Scientist: The target is a transposase zinc-ribbon domain-containing protein from Roseobacteraceae, possibly just one domain of it, and the binder is a 93-residue minibinder.

Target: MPLDGPATISWRLPKKPSLRYLHDMRRHFFNQADERVHWLTLFLTLPAEGIATHFPTEAACEARITEVRWPNGPICPPCLEKNIALPTTRKPFRCRNCNKQFSVTSGTFLHGRRLGLEKFFQLAAEIIEYETRGSSPTGHGIRDTYGIAYATAVRLKKTITDELSSEDGGLLGRCICVCELAIPQDVALGSDDHLQWLQGELQRRRWQSLGFE

Starting binder: SIAVMTAYMQLAAAFRAYAADRSYRNEFKAAAVDMLAEIRKRAKDPGASDKERKNLRKANKYVIRIYKMADNGTGTDQDIQDLIDKILIELQG

This is the structural model for those sequences.
């Protein structure tokens, strides 16, 4: 199921291939063009001024997560109740249905992490940039850039890459990929023309960034 | 109740929009939250029977699953439709 494949017949064996799965592998084949479209789309929708400038504080990151998660106001992560006691300086959100307290990151992979939201956003953008070239930052590079233990850097790299591989880049991607792409109407989404347009747009921006604007 | 059935019809309509165009994800999620609110309001009504409350608890779980599938981008359109159908069964029972 990890690549454009059809559903399996048996729920008891969702991760194990069957002979029927092998018969259907044309529809499940990994498509590198689709992967490149994914990473280029995320990259080209990042803020032009850079993540650190666009999201300069933890509060800015929290506000963006709130906007993406709860465009119609906060809801309780486990029970989805909308009757929420709003936070104060010293009190988190509180659900008036189940009385659980929560934060903007509760129920997400961001919860309880010491790295800080600013660095999460910055590392996510760095991973996206590397993925446009078919690569990833090293655990040592992440350690050195973000000042964290090597084992933590390796785990975060995998966790964040997996999140960003989700549709629309997952929660992180939706948070940081704030710009719109003006893809021409005559470019069929998912086609070779779509990928070629994105590659061309990347080149146009690289020329602009070399100081020629 | 009329209020719960109205919320159900709005949820089903929002699903049809979401299934046709994923840009309706937030509208679909909002309809699910509204449905949960109506379910809970009806469950607290002293006029609701024990059987109706049991059915509403099942419907509540199905609506939560629908919301999470929409929120996470998981589940097929058929998976969500099956849950919508199960909700109707509970509301009519």
């Amino acid at each position: 199921m990890p690549l454009d494949g059809p559903a399996t017949i048996s729920w008891r064996l969702p991760k194990k291939p069957s002979l029927r799965y092998l018969h259907d592998m044309r529809r499940h084949f990994f498509n590198q063009a689709d992967e490149r479209v994914h990473w280029l789309t995320l990259f080209l929708t990042l803020p032009a001024e850079g993540i650190a400038t666009h999201f300069p504080t933890e509060a800015a990151c929290e506000a963006r997560i709130t906007e993406v998660r709860w465009p119609n106001g906060p809801i309780c992560p486990p029970c989805l109740e909308k009757n929420i006691a709003l936070p104060t300086t010293r009190k988190p959100f509180r659900c008036r249905n189940c009385n659980k307290q929560f934060s903007v990151t509760s129920g997400t992979f961001l919860h309880g992490r010491r790295l800080g939201l600013e660095k999460f956003f910055q590392l996510a953008a760095e991973i996206i940039e590397y993925e446009t070239r078919g690569s990833s930052p090293t655990g040592h590079g992440i350690r050195d850039t973000y000042g964290i233990a090597y084992a933590t850097a390796v785990r975060l790299k995998k966790t964040i890459t997996d999140e960003l591989s989700s549709e629309d880049g997952g929660l992180l991607g939706r948070c940081i990929c704030v710009c719109e792409l003006a893809i021409p109407q005559d470019v069929a989404l998912g086609s070779d023309d779509h990928l070629q347009w994105l590659q061309g747009e990347l080149q146009r921006r690289r020329w602009q960034s070399l100081g020629f604007e | 109740s009329i209020a719960v059935m109205t919320a159900y019809m709005q949820l089903a309509a929002a699903f049809r929009a979401y299934a046709a165009d994923r840009s309706y994800r937030n509208e679909f999620k909002a309809a699910a939250v509204d449905m949960l609110a109506e379910i809970r309001k009806r469950a607290k009504d002293p006029g609701a029977s024990d059987k109706e409350r049991k059915n509403l608890r099942k419907a509540n779980k199905y609506v939560i699953r629908i919301y999470k599938m929409a929120d996470n981008g998981t589940g097929t359109d058929q998976d969500i439709q099956d849950l919508i159908d199960k909700i109707l069964i509970e509301l009519q029972g």

Where does the binder sit?

Colleague: Mostly against target loops. All the structures and binding outcomes here come from computation, not from measurement. Binder V33 and L36 on helix 2, with I64 and Y67 on helix 3, cover a hydrophobic patch formed by target I75 and L80. Binder R25, D34 and R40 form salt bridges with target E167, K82 and E81, respectively.

Scientist: Suppose R40→E and I64→Q are introduced together. What happens to binding?

Colleague: It is predicted to weaken, so the starting design remains the current lead. Binder R40 hydrogen-bonds to the backbone of target C79 and pairs with E81, while binder I64 rests against target L80. The variant has no reliable placement. Glutamate may repel E81, and glutamine may be too polar for L80, but their effects cannot be separated.

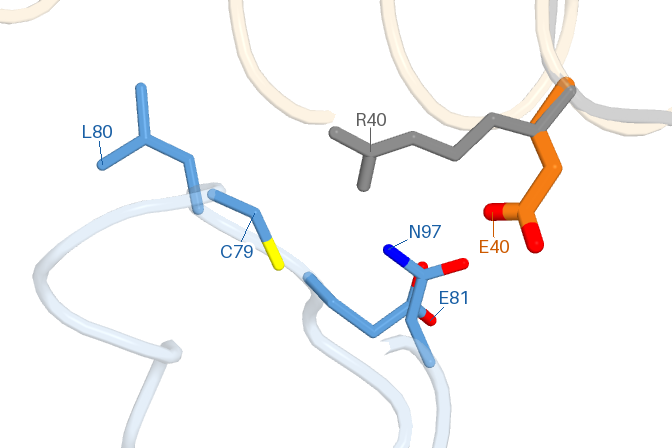
R40→E near target C79, L80, E81 and N97, with the old side chain gray, the new one orange and target residues blue. The close-ups each come from a single predicted structure, whose polar contacts are dashed; only those that persist from model to model count as bonds in the text.

Scientist: Predict the consequence of Y67→L for target engagement.

Colleague: Much weaker engagement is predicted, so the tyrosine stays. From helix 3, it lies against both target I75 and L80, and with leucine the binder cannot be placed with confidence. Leucine is also hydrophobic, which suggests that the ring's reach, its flat shape or its hydroxyl matters.

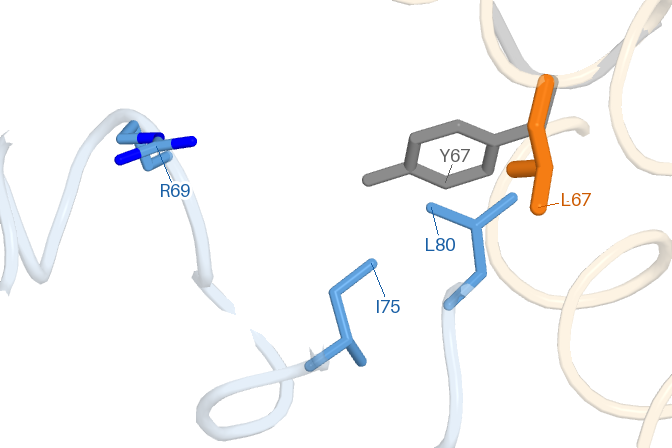
Y67→L beside target R69, I75 and L80.

Scientist: Will G73→S let the binder engage the target more strongly?

Colleague: Yes, far more strongly in the prediction, and this design becomes the current lead. The glycine, in a binder loop, only grazes target E167. Serine fits against target G170 and hydrogen-bonds to R174. The binder also shifts: its K29 and N72 gain hydrogen bonds to the backbones of target R69 and G107, respectively, and its D71 gains a salt bridge with R69. The benefit may come from this whole polar network.

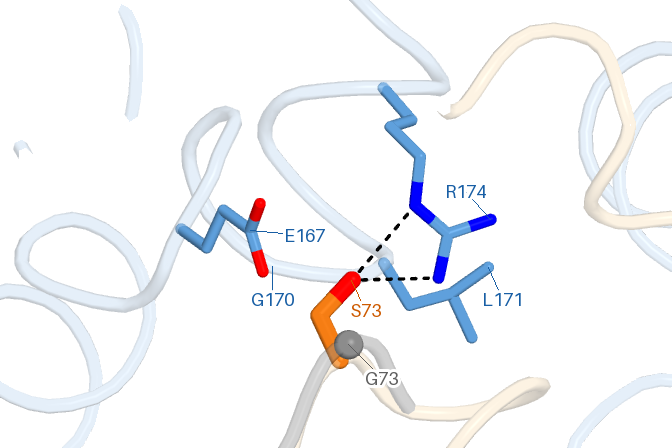
G73→S among target E167, G170, L171 and R174.

Scientist: Should I prioritize N26→F when choosing which binders to make?

Colleague: No, deprioritize it; predicted binding falls sharply. Either side chain at this helix 2 position touches target P71. With phenylalanine, though, the binder shifts, its R25 stops packing against target R174, and its N72 loses the bond to target G107. The larger ring may be accommodated at the expense of contacts elsewhere.

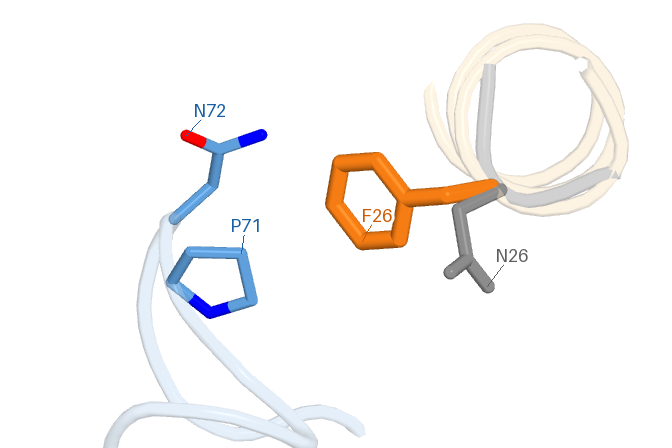
N26→F next to the target's P71 and N72.

Scientist: How do V33→Y and R40→Y together change affinity?

Colleague: They greatly lower the computed affinity, and neither is kept. Both are on helix 2, where V33 nestles against target I75 and K82, and R40 bonds to the backbone of target C79. No dependable arrangement emerges for the variant. Crowding at 33 and the loss of a flexible, positive donor at 40 are both plausible causes.

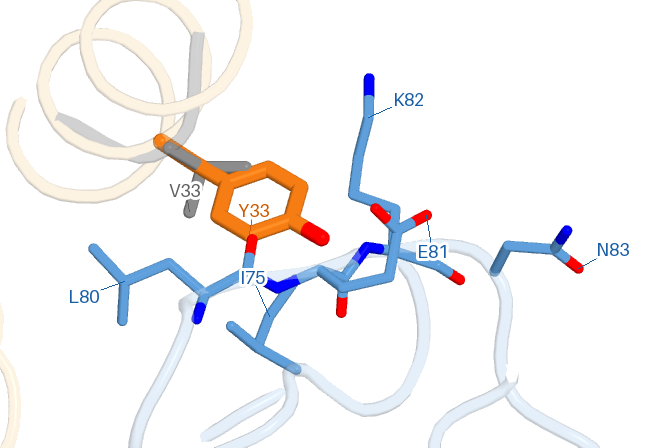
V33→Y with target I75, L80, E81, K82 and N83.

Scientist: Assume A19→V is introduced. Is binding predicted to drop?

Colleague: No, it is predicted to stay about level, and the current lead keeps alanine. Neither residue at this helix 1 position holds a contact with the target. The binder shifts, but to no clear advantage.

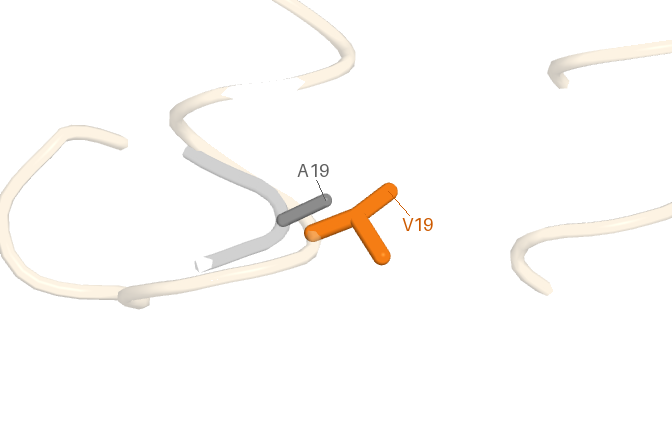
A19→V, with no target residue near enough to draw.

Scientist: Suppose R25→Y goes into the binder. What happens to its binding?

Colleague: It is expected to weaken greatly, so arginine stays. In the current lead, this helix 2 residue forms a salt bridge with target D168 and lies against target R174, despite their like charges. Tyrosine keeps that packing and adds a hydrogen bond to R174, but the salt bridge disappears and the binder shifts. The charge pair seems to be worth more than relief from the repulsion.

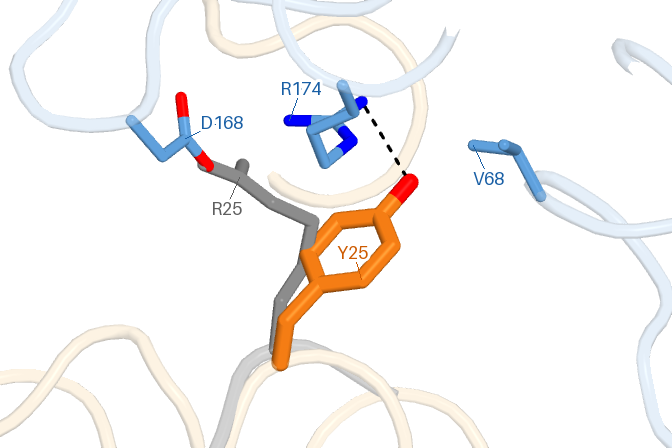
R25→Y alongside target V68, D168 and R174.

Scientist: Predict what V63→I does to target engagement.

Colleague: Essentially no change is predicted, and valine is retained. This helix 3 position only brushes target L80 with either residue, so the extra carbon apparently finds little surface to bury.

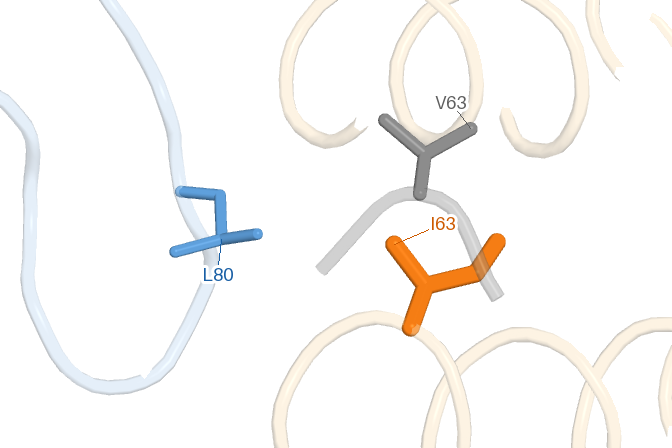
V63→I near target L80.

Scientist: Will D71→W make the binder engage more strongly?

Colleague: No, the modelled engagement is far weaker, and the edit is dropped. Binder D71, on helix 3, forms a salt bridge with target R69, while its backbone hydrogen-bonds to target R174. The variant's placement is uncertain. Tryptophan cannot supply the negative charge, and its bulk may also obstruct the backbone's approach.

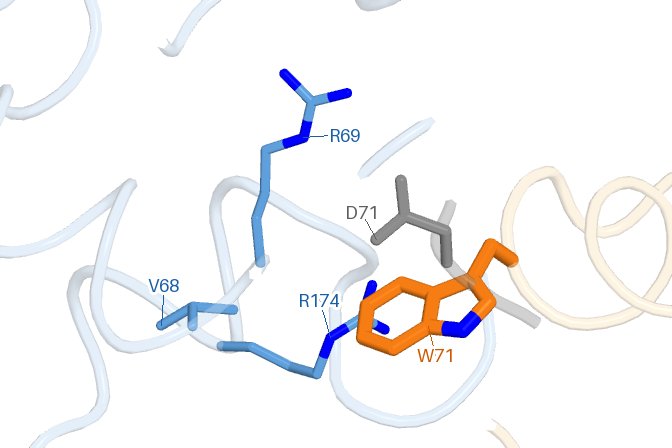
D71→W beside target V68, R69 and R174.

Scientist: Should N72→D be a priority among the binders to make?

Colleague: No, set it aside; computed binding falls steeply. Binder N72, on helix 3, hydrogen-bonds to the backbone of target G107, and the aspartate design finds no convincing position. The two residues are similar in shape, but aspartate is charged and lacks the amide's donor group. If the partner is a backbone carbonyl, that would make it a poor match.

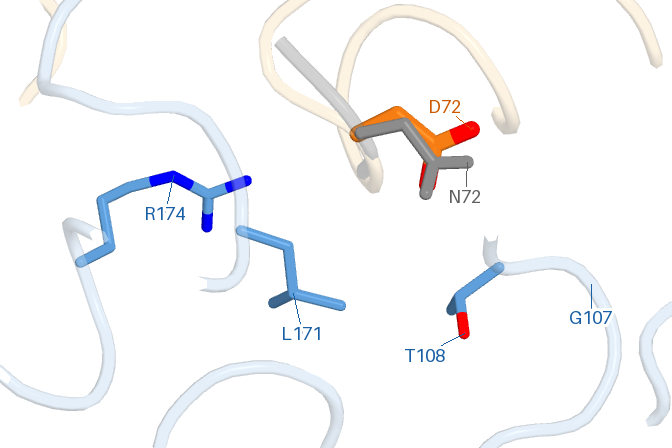
N72→D with target G107, T108, L171 and R174.

Scientist: How does K68→H change affinity for the target?

Colleague: It raises the predicted affinity, so H68 joins S73 in the current lead. The lysine on helix 3 makes only glancing contact with target G107. Histidine settles against target P77 and hydrogen-bonds to its backbone. A compact ring with polar nitrogens seems well suited to a spot offering both a proline surface and a backbone carbonyl.

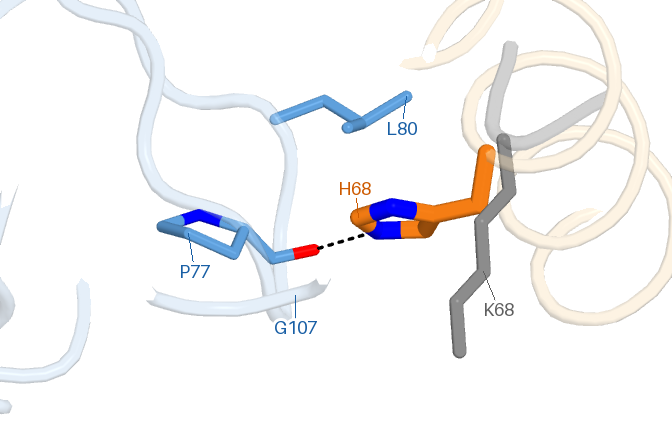
K68→H near target P77, L80 and G107.

Scientist: Assume R40→K is made. Does predicted binding drop?

Colleague: No, it is predicted to hold roughly steady, and the current lead keeps arginine. Lysine preserves the hydrogen bond to the backbone of target C79 and the salt bridge with target E81. Either long, positive side chain appears able to do this job.

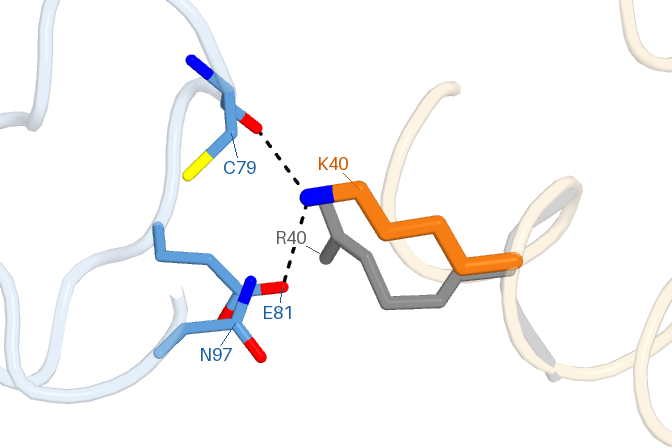
R40→K beside target C79, E81 and N97.

Scientist: Suppose R25→D and D71→M are combined. What happens to binding?

Colleague: It is predicted to become much weaker, so neither is carried forward. Binder R25 and D71 form salt bridges with target D168 and R69, respectively, and both also contact target R174. Their replacements maintain no contact, and the binder sits in a different orientation. Reversing one charge and removing the other probably undoes the charge matching, though each edit's share is unknown.

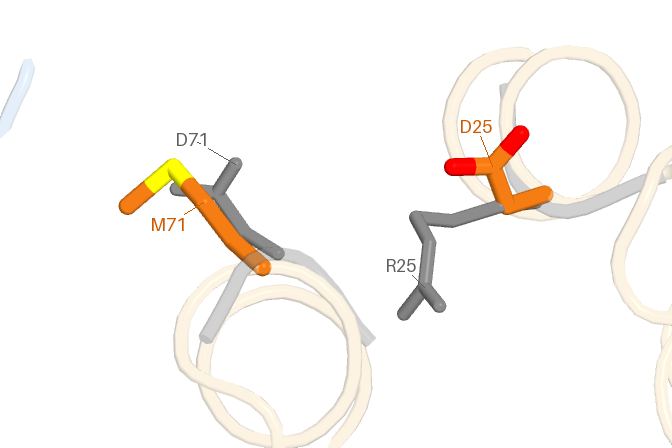
R25→D and D71→M, with no target residue close enough to show.

Scientist: Predict the consequence of L36→A together with A70→G.

Colleague: Stronger engagement is predicted, and both edits enter the current lead. On helix 2, L36 touches target C79 and L80, whereas alanine touches only L80. Position 70, on helix 3, just skims target R174 before and after. Binder R40 gains packing against target E81. Smaller residues might let the helices settle more comfortably, but the contacts do not fully explain the gain, and neither edit can be credited alone.

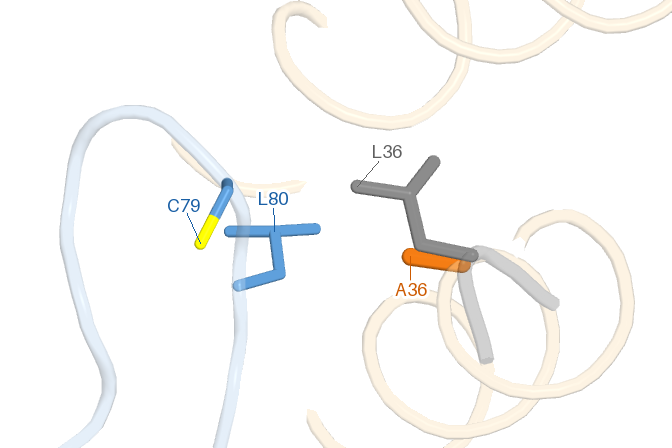
L36→A next to target C79 and L80.

Scientist: Will R40→A let the binder hold the target more strongly?

Colleague: No, it is predicted to hold far less strongly, so R40 stays. Alanine loses the backbone bond to target C79, along with the packing and salt bridge at target E81, and the binder docks differently. As a single edit, this points directly to position 40. Since lysine is tolerated in an earlier design, reach and positive charge are the likely requirements.

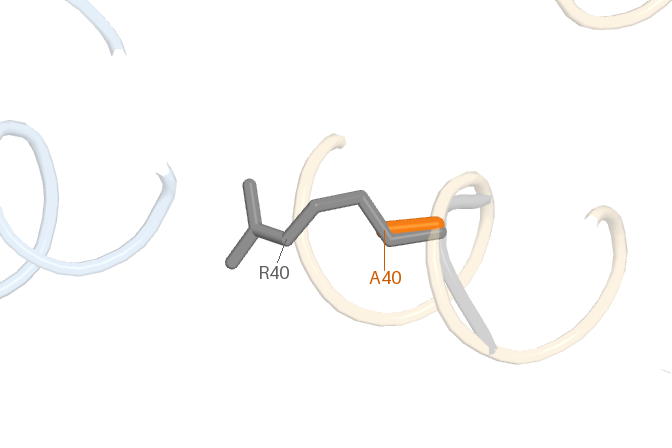
R40→A, with no target residue within drawing distance.

Scientist: Should I prioritize D34→T?

Colleague: There is no particular reason to; predicted binding is about unchanged, and aspartate remains. This helix 2 residue pairs with target K82 in the starting design, but hardly reaches it in the current lead. Threonine makes no lasting contact, and there seems to be little left to lose.

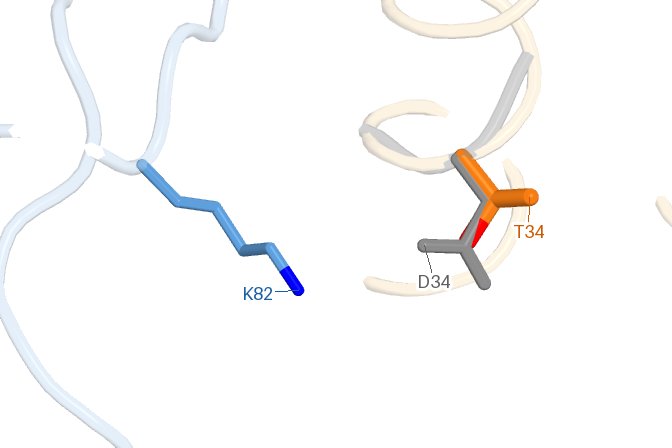
D34→T near target K82.

Scientist: How does T6→K change affinity?

Colleague: It leaves the computed affinity about the same and is not adopted. Neither threonine nor lysine at this helix 1 position consistently touches the target, so the added charge has no evident partner there.

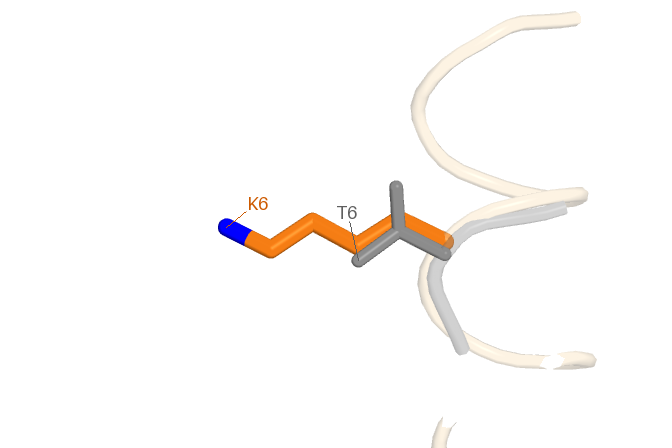
T6→K, with no target residue near enough to appear.

Scientist: Which design comes out best overall?

Colleague: The one carrying L36→A, K68→H, A70→G and G73→S. It is predicted to bind far better than the start, with a confidently modelled interface.

Final binder: SIAVMTAYMQLAAAFRAYAADRSYRNEFKAAAVDMAAEIRKRAKDPGASDKERKNLRKANKYVIRIYHMGDNSTGTDQDIQDLIDKILIELQG

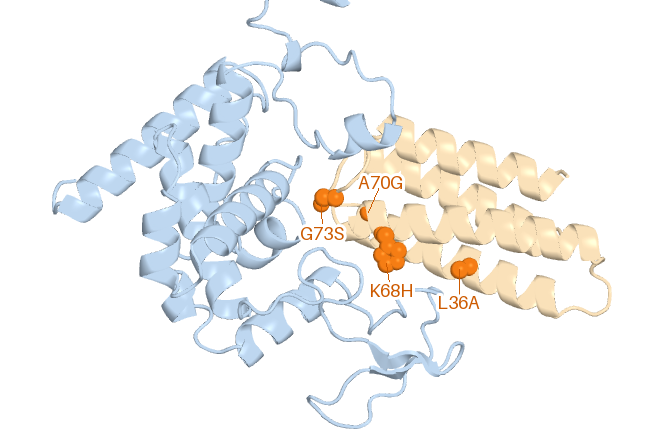
The whole final complex, with the target pale blue, the binder pale orange and side chains that differ from the start as orange spheres.

Scientist: What does this target want from a binder?

Colleague: The predictions favor a covered hydrophobic patch surrounded by well-matched polar contacts. Binder V33, A36, I64 and Y67 cover target I75 and L80. The clearest case is for tyrosine at 67, which also hydrogen-bonds to target W70 in the final design. Small residues at binder positions 36 and 70 are favored as a pair.

Around that patch, they favor arginine or lysine at binder position 40 for target C79 and E81, arginine at 25 for target D168, and aspartate at 71 for target R69. Binder R22 also pairs with target E167, though no edit tests it. The target's loop backbone offers further partners, P77 for binder H68 and G107 for binder N72. A small, polar serine at binder position 73 fits against target G170 and, in the final design, bonds to both D168 and R174.

On the binder, the predictions disfavor bulky aromatics at 25, 26 and 71, leucine at 67, alanine at 40 and a negative charge at 72. The edits at 6, 19, 34 and 63, which have little or no target contact, make little predicted difference.